Scientist: The target is the CdiI immunity protein domain-containing protein: MGASIFFRRDETIEKPEDRLTSAFIHSSYWDALGDLLDAVFLPDYPQLHEIIKSEEGEYLKFYSFIELDKADFNHAVKLIRDYIAKQQNPTKWQQMANVVWEDVAKPYIIQDKRYQPD

The starting nanobody, numbered sequentially along its chain, is: EVQLVESGGGVVQPGGSLRLSCAASGFTFSDYVMSWVRQAPGKGPEWVSSILPEYGLKLYADSVKGRFTISRDNSKNTLYLQMNSLRPEDTALYYCARDREPDRDGDNNVNIDHSSQGTLVTVSS

Modelled complex:
């Protein structure tokens, strides 16, 4: 079964069905990504965690970057990147989360209007 | 009647390359996690790499990351391992396996009941 990651909503796009940028992934990959989001944000950034991995999203099976303003968006992206880079000997489960981020999520992230590479 | 038949092993100098192949039959190849496992003399099996069925996601043991590349061709039911920058410690019997999906509490073990017989890779001067 599967679950979603929502990246952005662009109301300037004419066709309503094209306004939401998202990915739909296997539930195991989604769970692994969720564990990564917990590890990155819960210790020191619970407000970012609550936006991305909200109670509503847990129930409806989505994570969301839509509600992050530009500063928080770039901060969250940097925190995830830095966390992955610091891992030593990640398990298969951790690696699965990392490659979901790198191969599935990041292509949408780097094309987002909010994105500022530093 | 799951069958996995590997090939491509041999003797190579340090720094050399080899490409292993694993032909699969008896199951829907594209639906499964496929893995490479190696066993050095006198040691237990060591997971090397996996490729997941969705998105072609690839996982590697730290000891081979950056040097080995796993791939699959679902139209040919074939799994591959490209091994570059080989080192003496890569010397082992290499075999492919139909694997289970990683889970939160799982380890890096592979179910050897669904594996090939193995092909020997020797890295020696």
């Amino acid at each position: 079964m599967g679950a979603s990651i929502f990246f952005r909503r662009d109301e300037t796009i004419e066709k309503p069905e094209d306004r939401l940028t998202s990915a739909f992934i296997h539930s195991s990959y989604w769970d692994a990504l969720g564990d990564l989001l917990d590890a990155v944000f819960l210790p020191d950034y619970p407000q970012l965690h609550e936006i991305i991995k909200s109670e509503e999203g847990e129930y409806l099976k989505f994570y969301s970057f839509i509600e992050l303003d530009k500063a928080d968006f770039n901060h969250a992206v940097k925190l995830i990147r830095d966390y992955i880079a610091k891992q030593q000997n990640p398990t298969k489960w951790q690696q699965m989360a990392n490659v979901v981020w790198e191969d599935v999520a990041k292509p949408y992230i780097i094309q987002d209007k909010r994105y500022q590479p530093d | 009647e799951v069958q996995l038949v590997e090939s491509g092993g041999g003797v190579v100098q340090p720094g050399g390359s080899l490409r292993l192949s694993c032909a699969a039959s008896g199951f829907t190849f594209s639906d499964y996690v496929m893995s490479w496992v190696r066993q050095a003399p006198g040691k237990g099996p060591e997971w090397v790499s996996s490729i997941l069925p969705e998105y072609g996601l690839k996982l590697y043991a730290d000891s081979v990351k950056g040097r080995f590349t796993i791939s699959r061709d679902n139209s040919k039911n074939t799994l591959y391992l490209q091994m570059n920058s080989l080192r003496p410690e890569d010397t082992a019997l290499y075999y492919c396996a139909r694997d289970r999906e990683p889970d939160r509490d799982g380890d890096n073990n592979v179910n050897i009941d669904h594996s090939s017989q193995g092909t020997l890779v020797t890295v020696s001067s």

Colleague: All structures and binding outcomes here are computed predictions, not measurements.

Scientist: Take the binder mutations S50R, L52I, Y55I and L57K. On the target, S50 grazes K92, L52 rests on Y29 and M96, and L57 on Y29, V99 and D103. Y55 contacts target I25, Y29 and V104 and hydrogen-bonds to F24's backbone. Is this variant predicted to be the better binder?

Colleague: No, predicted far worse, with no reliable pose. Two new positive charges may disrupt largely hydrophobic packing, though no single mutation can be blamed.

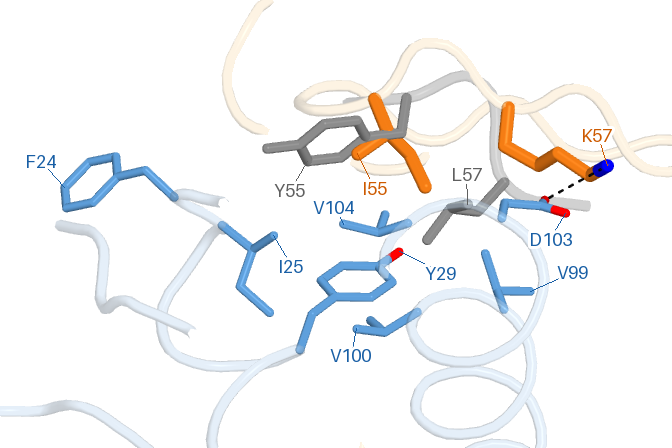
Y55I and L57K near target F24, I25, Y29, V99 and D103, with old side chains gray, new ones orange and target residues blue. Here and below, any dashes link polar atoms that lie close in one sampled model; the text goes by what most predictions agree on, which may be fewer bonds.

Scientist: Consider Y55F, R104W and N108L. Binder Y55 lies against target I25, Y29 and V104, R104 forms a salt bridge with target D35 and leans on W93, and N108 brushes target K92. Is this variant predicted to bind worse than the starting design?

Colleague: Yes, far worse, and it cannot be confidently placed. Tryptophan cannot replace arginine's charge pairing, which is one plausible cause.

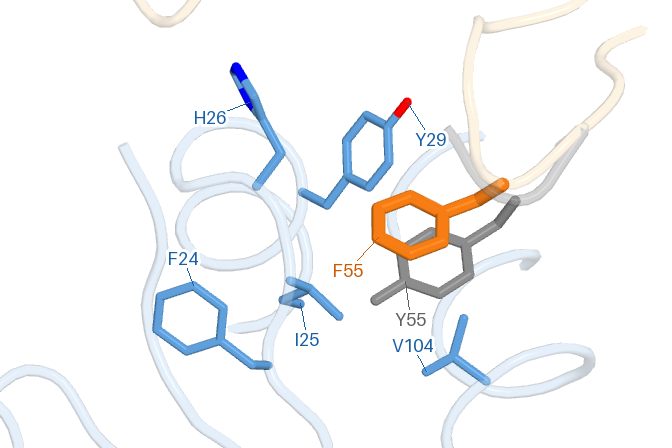
Y55F, laid onto the earlier design's pose, near target F24, I25, H26, Y29 and V104.

Scientist: P53A, D103N and N108S change binder residues that only skim target Y29, W93 and K92, respectively. Is the variant expected to bind more strongly or more weakly?

Colleague: Much more weakly, with no dependable pose, so the start remains the running best. Such faint contacts don't explain it; altered loop shapes might.

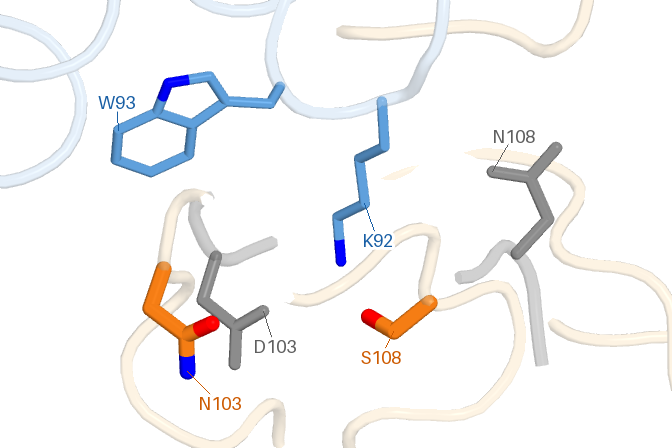
Binder N108S and D103N beside target K92 and W93.

Scientist: What about E54Q, L57Y, K58R and D103T? Binder E54 touches and hydrogen-bonds to target H26 and Y29, and L57 covers target Y29, V99 and D103. Binder K58 and D103 graze target V99 and W93, respectively. Is this predicted to be the better binder?

Colleague: Yes, predicted far better, and all four mutations enter the running best. Q54 loses the bond to target H26's backbone but keeps its other contacts, and Y57 covers the same residues as leucine. R58 has no stable contact, T103 still grazes target W93, and binder Y55 leaves target I25. The contacts don't explain the gain, though removing two negative charges may help near an acidic target.

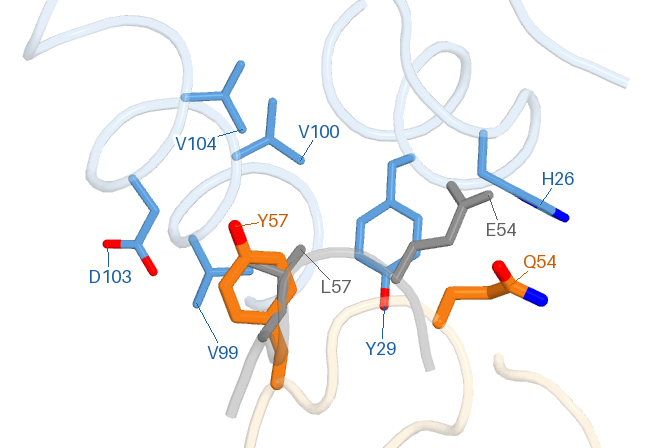
L57Y and E54Q with target H26, Y29, V99 and D103.

Scientist: Now Y32D, Q54E, Y57L and T103D. Binder Y32 has no lasting contact, Q54 meets target H26 and Y29, Y57 meets target Y29, V99 and D103, and T103 skims target W93. Is this variant predicted to bind worse than the running best?

Colleague: Yes, far worse. E54 hardly reaches target H26, L57 shifts off Y29 toward V100 and V104, and binder L52 loses target M96, although binder V33 gains target H26. Binder D32 and D103 contribute little contact. Adding three acidic residues may be the problem.

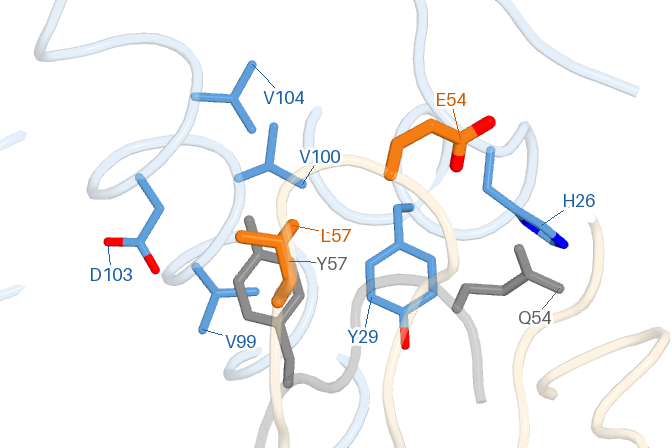
Y57L and Q54E with target H26, Y29, V99, V100, D103 and V104.

Scientist: Take Y57L, R100K and E101M. Binder Y57 sits on target Y29, V99 and D103, while R100 and E101 have no steady partners in the running best. Is predicted binding stronger or weaker?

Colleague: Stronger, and all three are carried forward. M101 settles against target H26, S28 and Y29, L57 adds target V100, and K100 stays unengaged. Binder Q54 now touches target I25 and bonds to the F24 and H26 backbones, while Y55 lets go of H26. The uncharged methionine's new packing is a likely contributor, but its effect isn't isolated.

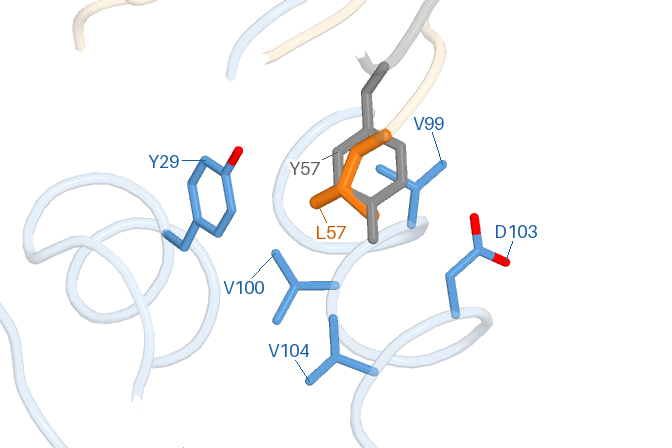
Y57L against target Y29, V99, V100, D103 and V104.

Scientist: Consider M101Y, D107G, N109G and I112V. Binder M101 lies on target H26, S28 and Y29, D107 brushes target K92, N109 bonds to that lysine through its own backbone, and I112 has no stable contact. Is this predicted to be the better binder?

Colleague: Yes, predicted better, and it becomes the running best. Y101 covers the same patch, G109 keeps the backbone bond, G107 grazes target T91 and K92, and V112 remains unengaged. Binder P102 gains target W93, while Y55 loses target F24 and I25. An aromatic ring may suit the target's histidine and tyrosine, and the glycines may let the loop settle.

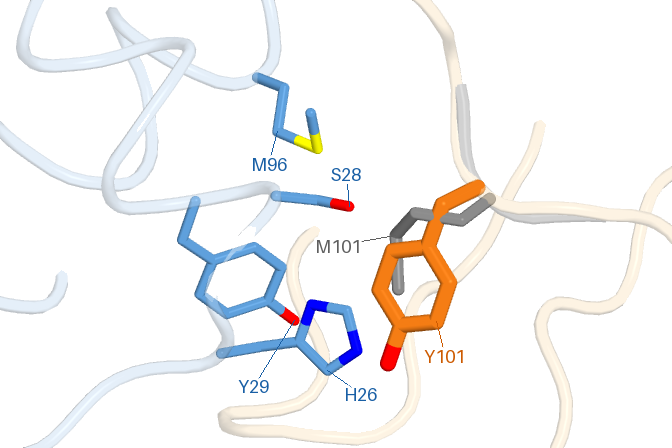
M101Y beside target H26, S28, Y29 and M96.

Scientist: What about L59T, D99E, Y101R and N108L? Binder L59 rests on target Q95 and M96, and Y101 on target H26, S28 and Y29. Binder D99 skims target K92, and N108 bonds to that lysine's backbone. Is this variant predicted to bind worse?

Colleague: Yes, far worse, with no trustworthy pose. L108 has no side-chain group for hydrogen bonding, T59 offers less hydrophobic surface, and R101 brings a charge into a packed site. Any of these could matter.

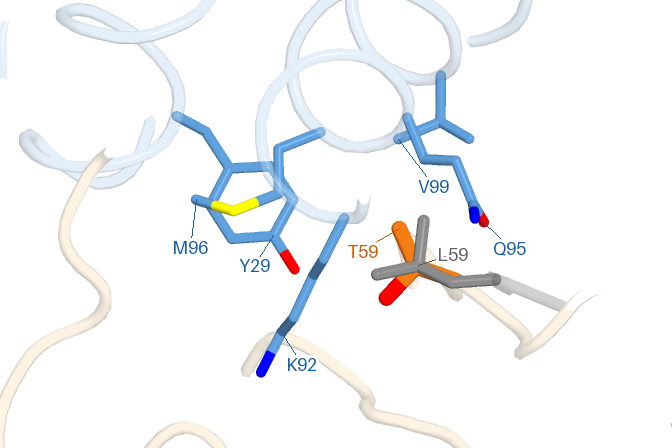
L59T near target Y29, K92, Q95, M96 and V99.

Scientist: Now L52Q, Y101L, R104N and G107A. On the target, L52 contacts Y29 and M96, Y101 covers the H26 patch, R104 engages D35 and W93, and G107 grazes T91 and K92. Is the variant expected to be stronger or weaker than the running best?

Colleague: Much weaker, and its placement is uncertain. Asparagine cannot keep the salt bridge, and polar glutamine probably suits the hydrophobic surface less well than leucine.

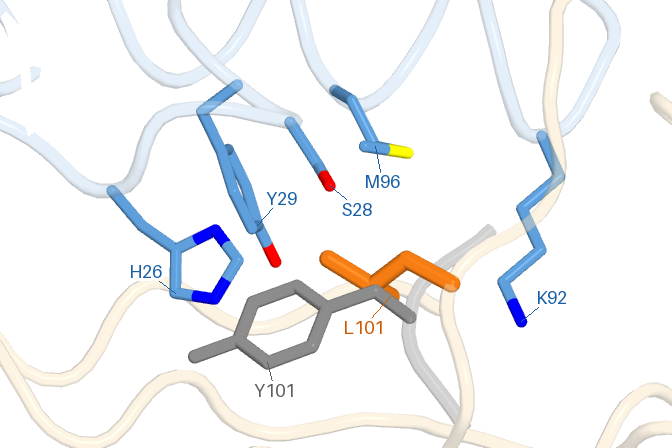
Y101L among target H26, S28, Y29, K92 and M96.

Scientist: Take Y55F, L57F, P102L and R104Y. Binder Y55 touches target V104, and L57 target Y29, V99, V100 and D103. P102 nestles against target K92, W93 and M96, and R104 pairs with target D35. Is this predicted to be the better binder?

Colleague: No, predicted far worse, without a convincing pose. Again the salt-bridging arginine is gone, and replacing proline may loosen the loop around it.

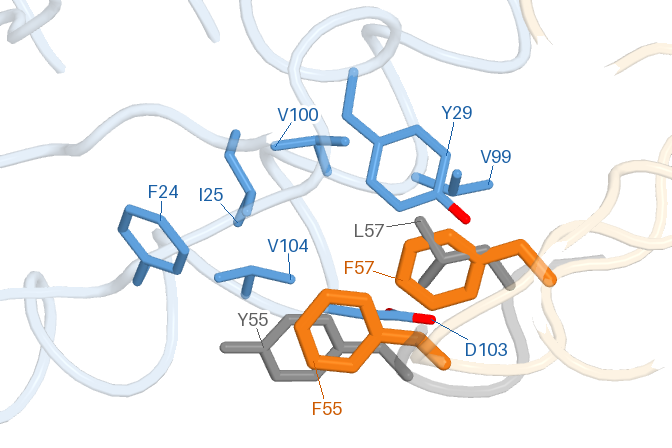
L57F and Y55F near target F24, Y29, V99, V100, D103 and V104.

Scientist: Consider Y101E, G107D, N108F and G109N. Binder Y101 covers target H26, S28 and Y29, G107 skims target T91 and K92, and N108 and G109 both hydrogen-bond to that lysine. Is predicted binding worse than for the running best?

Colleague: Yes, far worse, and no reliable complex emerges. The variant gives up a packed ring, a hydrogen-bonding amide and two flexible glycines, which together may unseat the loop.

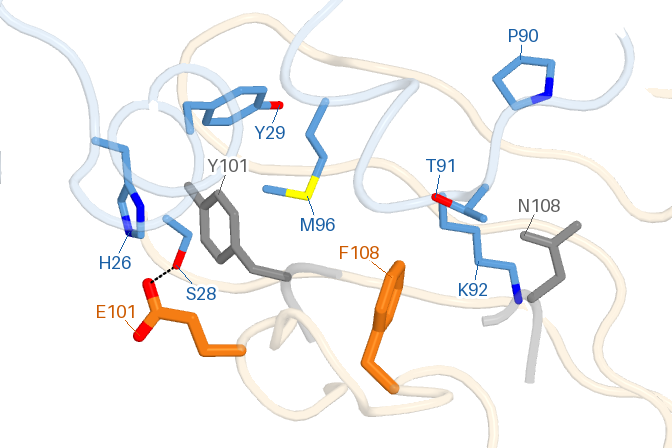
Y101E and N108F with target H26, S28, Y29, P90, T91 and K92.

Scientist: What about Q54E, Y55G, Y101M and N108Y? Binder Q54 bonds to target F24, H26 and Y29, Y55 touches target V104, Y101 covers the target's H26 patch, and N108 bonds to target K92's backbone. Is predicted binding stronger or weaker?

Colleague: Much weaker. Y108 gains hydrogen bonds to target N89 and lies along N89, P90 and T91. But E54 and G55 lose steady contact, M101 only skims the surface, and binder L57 leaves target V100 and D103. Gains at one edge apparently cannot repay losses across the rest of the site.

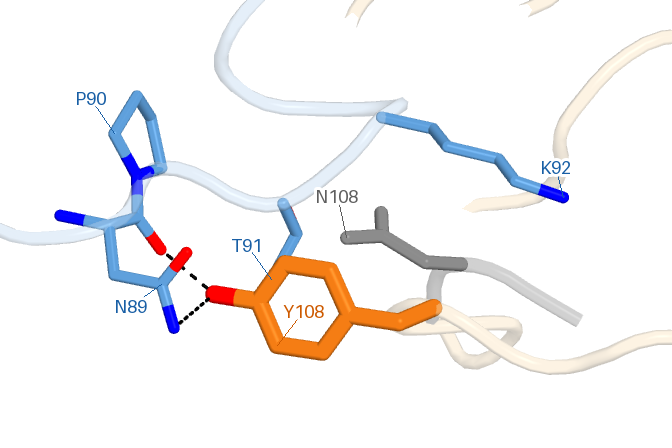
N108Y beside target N89, P90, T91 and K92.

Scientist: Y101E, G107D, G109N and V112I all restore starting residues. Binder Y101 lies on target H26, S28 and Y29, G107 and G109 sit by target K92, and V112 has no steady partner. Is this predicted to be the better binder?

Colleague: No, predicted far worse. E101 touches target H26 and bonds to S28 but loses Y29. D107 grazes target K92, N109 keeps the backbone bond, and I112 stays unengaged. Binder Y55 regains target F24 and I25, yet lost aromatic packing or loop flexibility may outweigh that.

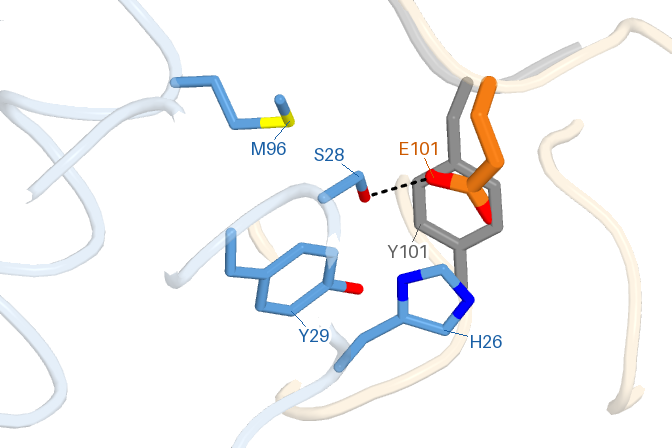
Y101E near target H26, S28, Y29 and M96.

Scientist: Now L52M, L59I, Y101G and N108D. On the target, L52 meets Y29 and M96, L59 meets Q95 and M96, Y101 covers the H26 patch, and N108 bonds to K92's backbone. Is this variant predicted to bind worse?

Colleague: Yes, worse. M52 keeps leucine's partners, and I59 touches target K92, Q95 and V99. G101 has no lasting contact, and D108 loses the hydrogen bond. Those losses plausibly explain it, since glycine has no side chain and aspartate lacks asparagine's hydrogen-bond donor.

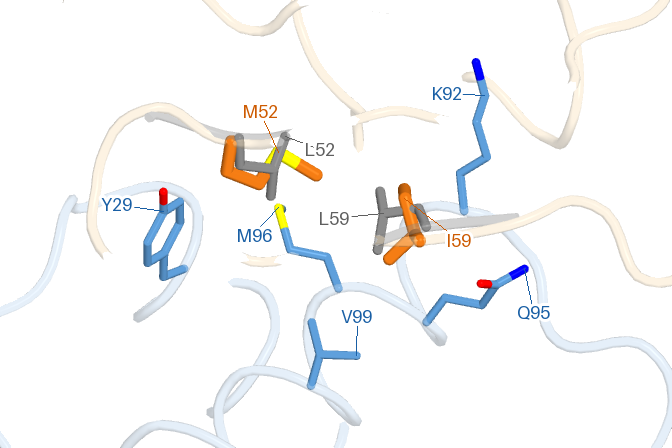
L59I and L52M against target Y29, K92, Q95, M96 and V99.

Scientist: Take R58K, Y101E, G107D and G109N. Binder R58 brushes target V99, Y101 rests on target H26, S28 and Y29, G107 grazes target T91 and K92, and G109 bonds to that lysine. Is the variant expected to bind more strongly or more weakly?

Colleague: More weakly. K58 still brushes target V99, E101 retains only a bond to target S28, and D107 and N109 merely skim target K92. Binder P102 also loses target W93. Reduced loop packing is a likely cause, but the contacts don't explain why the drop is milder than in the other Y101E variants.

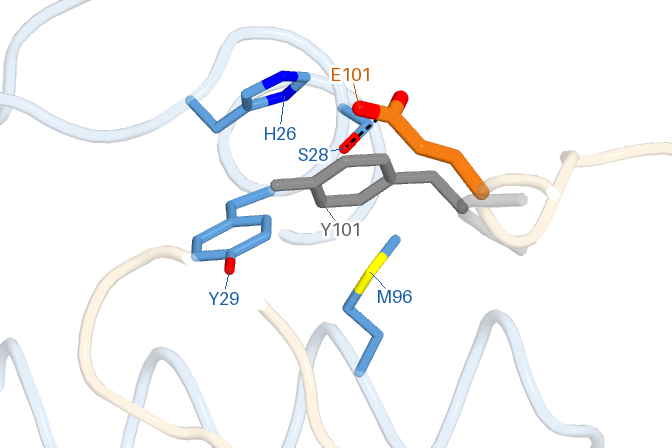
Y101E with target H26, S28, Y29 and M96.

Scientist: Consider P53Y, Y55V, P102V and N108Q. On the target, P53 grazes Y29, Y55 touches V104, P102 fits against K92, W93 and M96, and N108 bonds to K92's backbone. Is this predicted to be the better binder?

Colleague: No, predicted far worse, with no dependable placement. Proline restricts the backbone, so replacing one in each of two binding loops may disturb both.

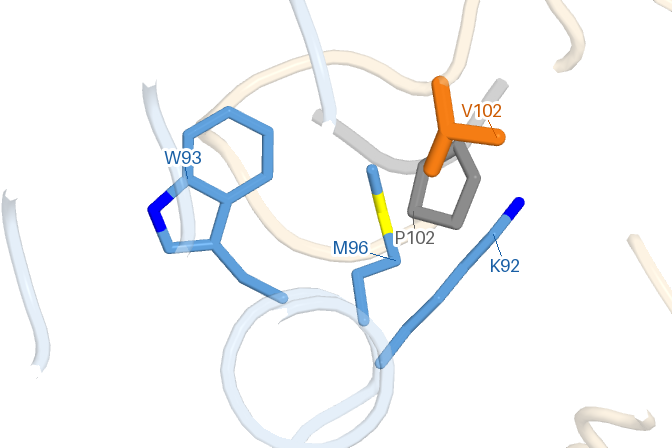
P102V beside target K92, W93 and M96.

Scientist: What about Q54Y, Y55R, L59I and P102G? On the target, Q54 bonds to F24, H26 and Y29, Y55 meets V104, L59 meets Q95 and M96, and P102 meets K92, W93 and M96. Is predicted binding worse than for the running best?

Colleague: Yes, far worse, and the pose is unresolved. Tyrosine probably cannot reproduce glutamine's bonds to the target backbone, and glycine removes both proline's packing surface and its rigidity.

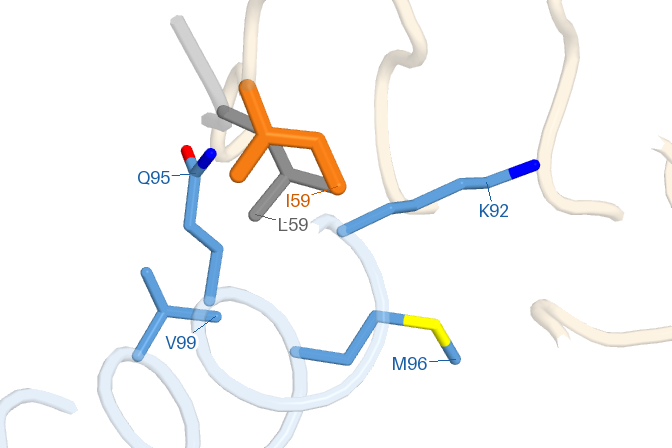
L59I near target K92, Q95, M96 and V99.

Scientist: Now Q54E, Y55G, Y101M and G107D. Binder Q54 bonds to target F24, H26 and Y29, Y55 touches target V104, Y101 covers the target's H26 patch, and G107 skims target T91 and K92. Is predicted binding stronger or weaker?

Colleague: Much weaker. E54 keeps target H26 and Y29 but loses F24 and I25, G55 has no stable contact, and binder L59 leaves target M96. M101 keeps the patch, and D107 grazes target K92. Added negative charge and the missing ring at binder position 55 are both plausible causes.

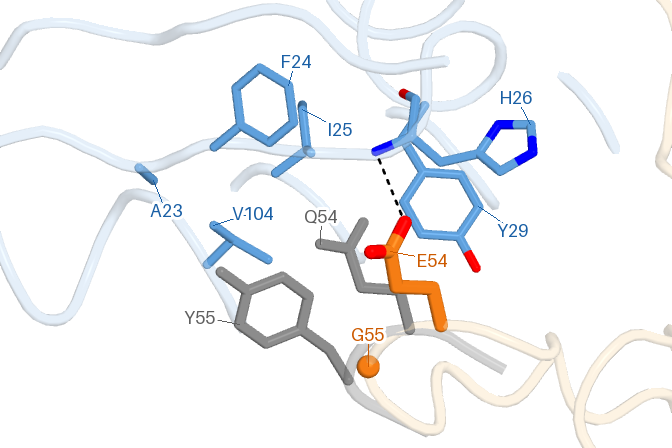
Q54E and Y55G near target F24, I25, H26, Y29 and V104.

Scientist: Which design is best overall?

Colleague: The one carrying E54Q, K58R, R100K, E101Y, D103T, D107G, N109G and I112V. It has a confidently modelled interface and is predicted to bind far better than the start: EVQLVESGGGVVQPGGSLRLSCAASGFTFSDYVMSWVRQAPGKGPEWVSSILPQYGLRLYADSVKGRFTISRDNSKNTLYLQMNSLRPEDTALYYCARDKYPTRDGGNGVNVDHSSQGTLVTVSS

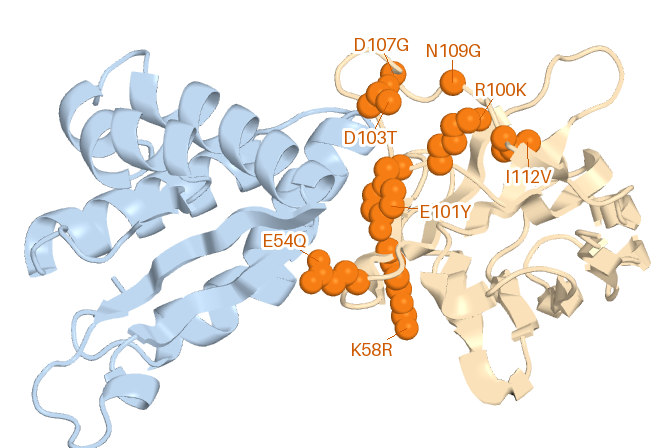
The whole final complex, with the target pale blue, the binder pale orange and side chains that differ from the start as orange spheres.

Scientist: What does this target want from a binder?

Colleague: The predictions favor uncharged packing around target Y29 and along the helix bearing M96 and V99. That means leucines at binder positions 52, 57 and 59, though tyrosine also fits at 57, and tyrosine or methionine at 101 against target H26, S28 and Y29. They favor binder Q54 for bonding to the target's F24 and H26 backbones, with binder Y55 alongside.

In the binder's long loop, they favor P102 against target W93 and M96, R104 paired with target D35, and N108 bonding to target K92's backbone, flanked by glycines. They disfavor variants that put acids at binder positions 54, 101, 103 or 107, replace the loop prolines, or remove R104. Because the mutations always come in groups, each single-position preference remains an inference.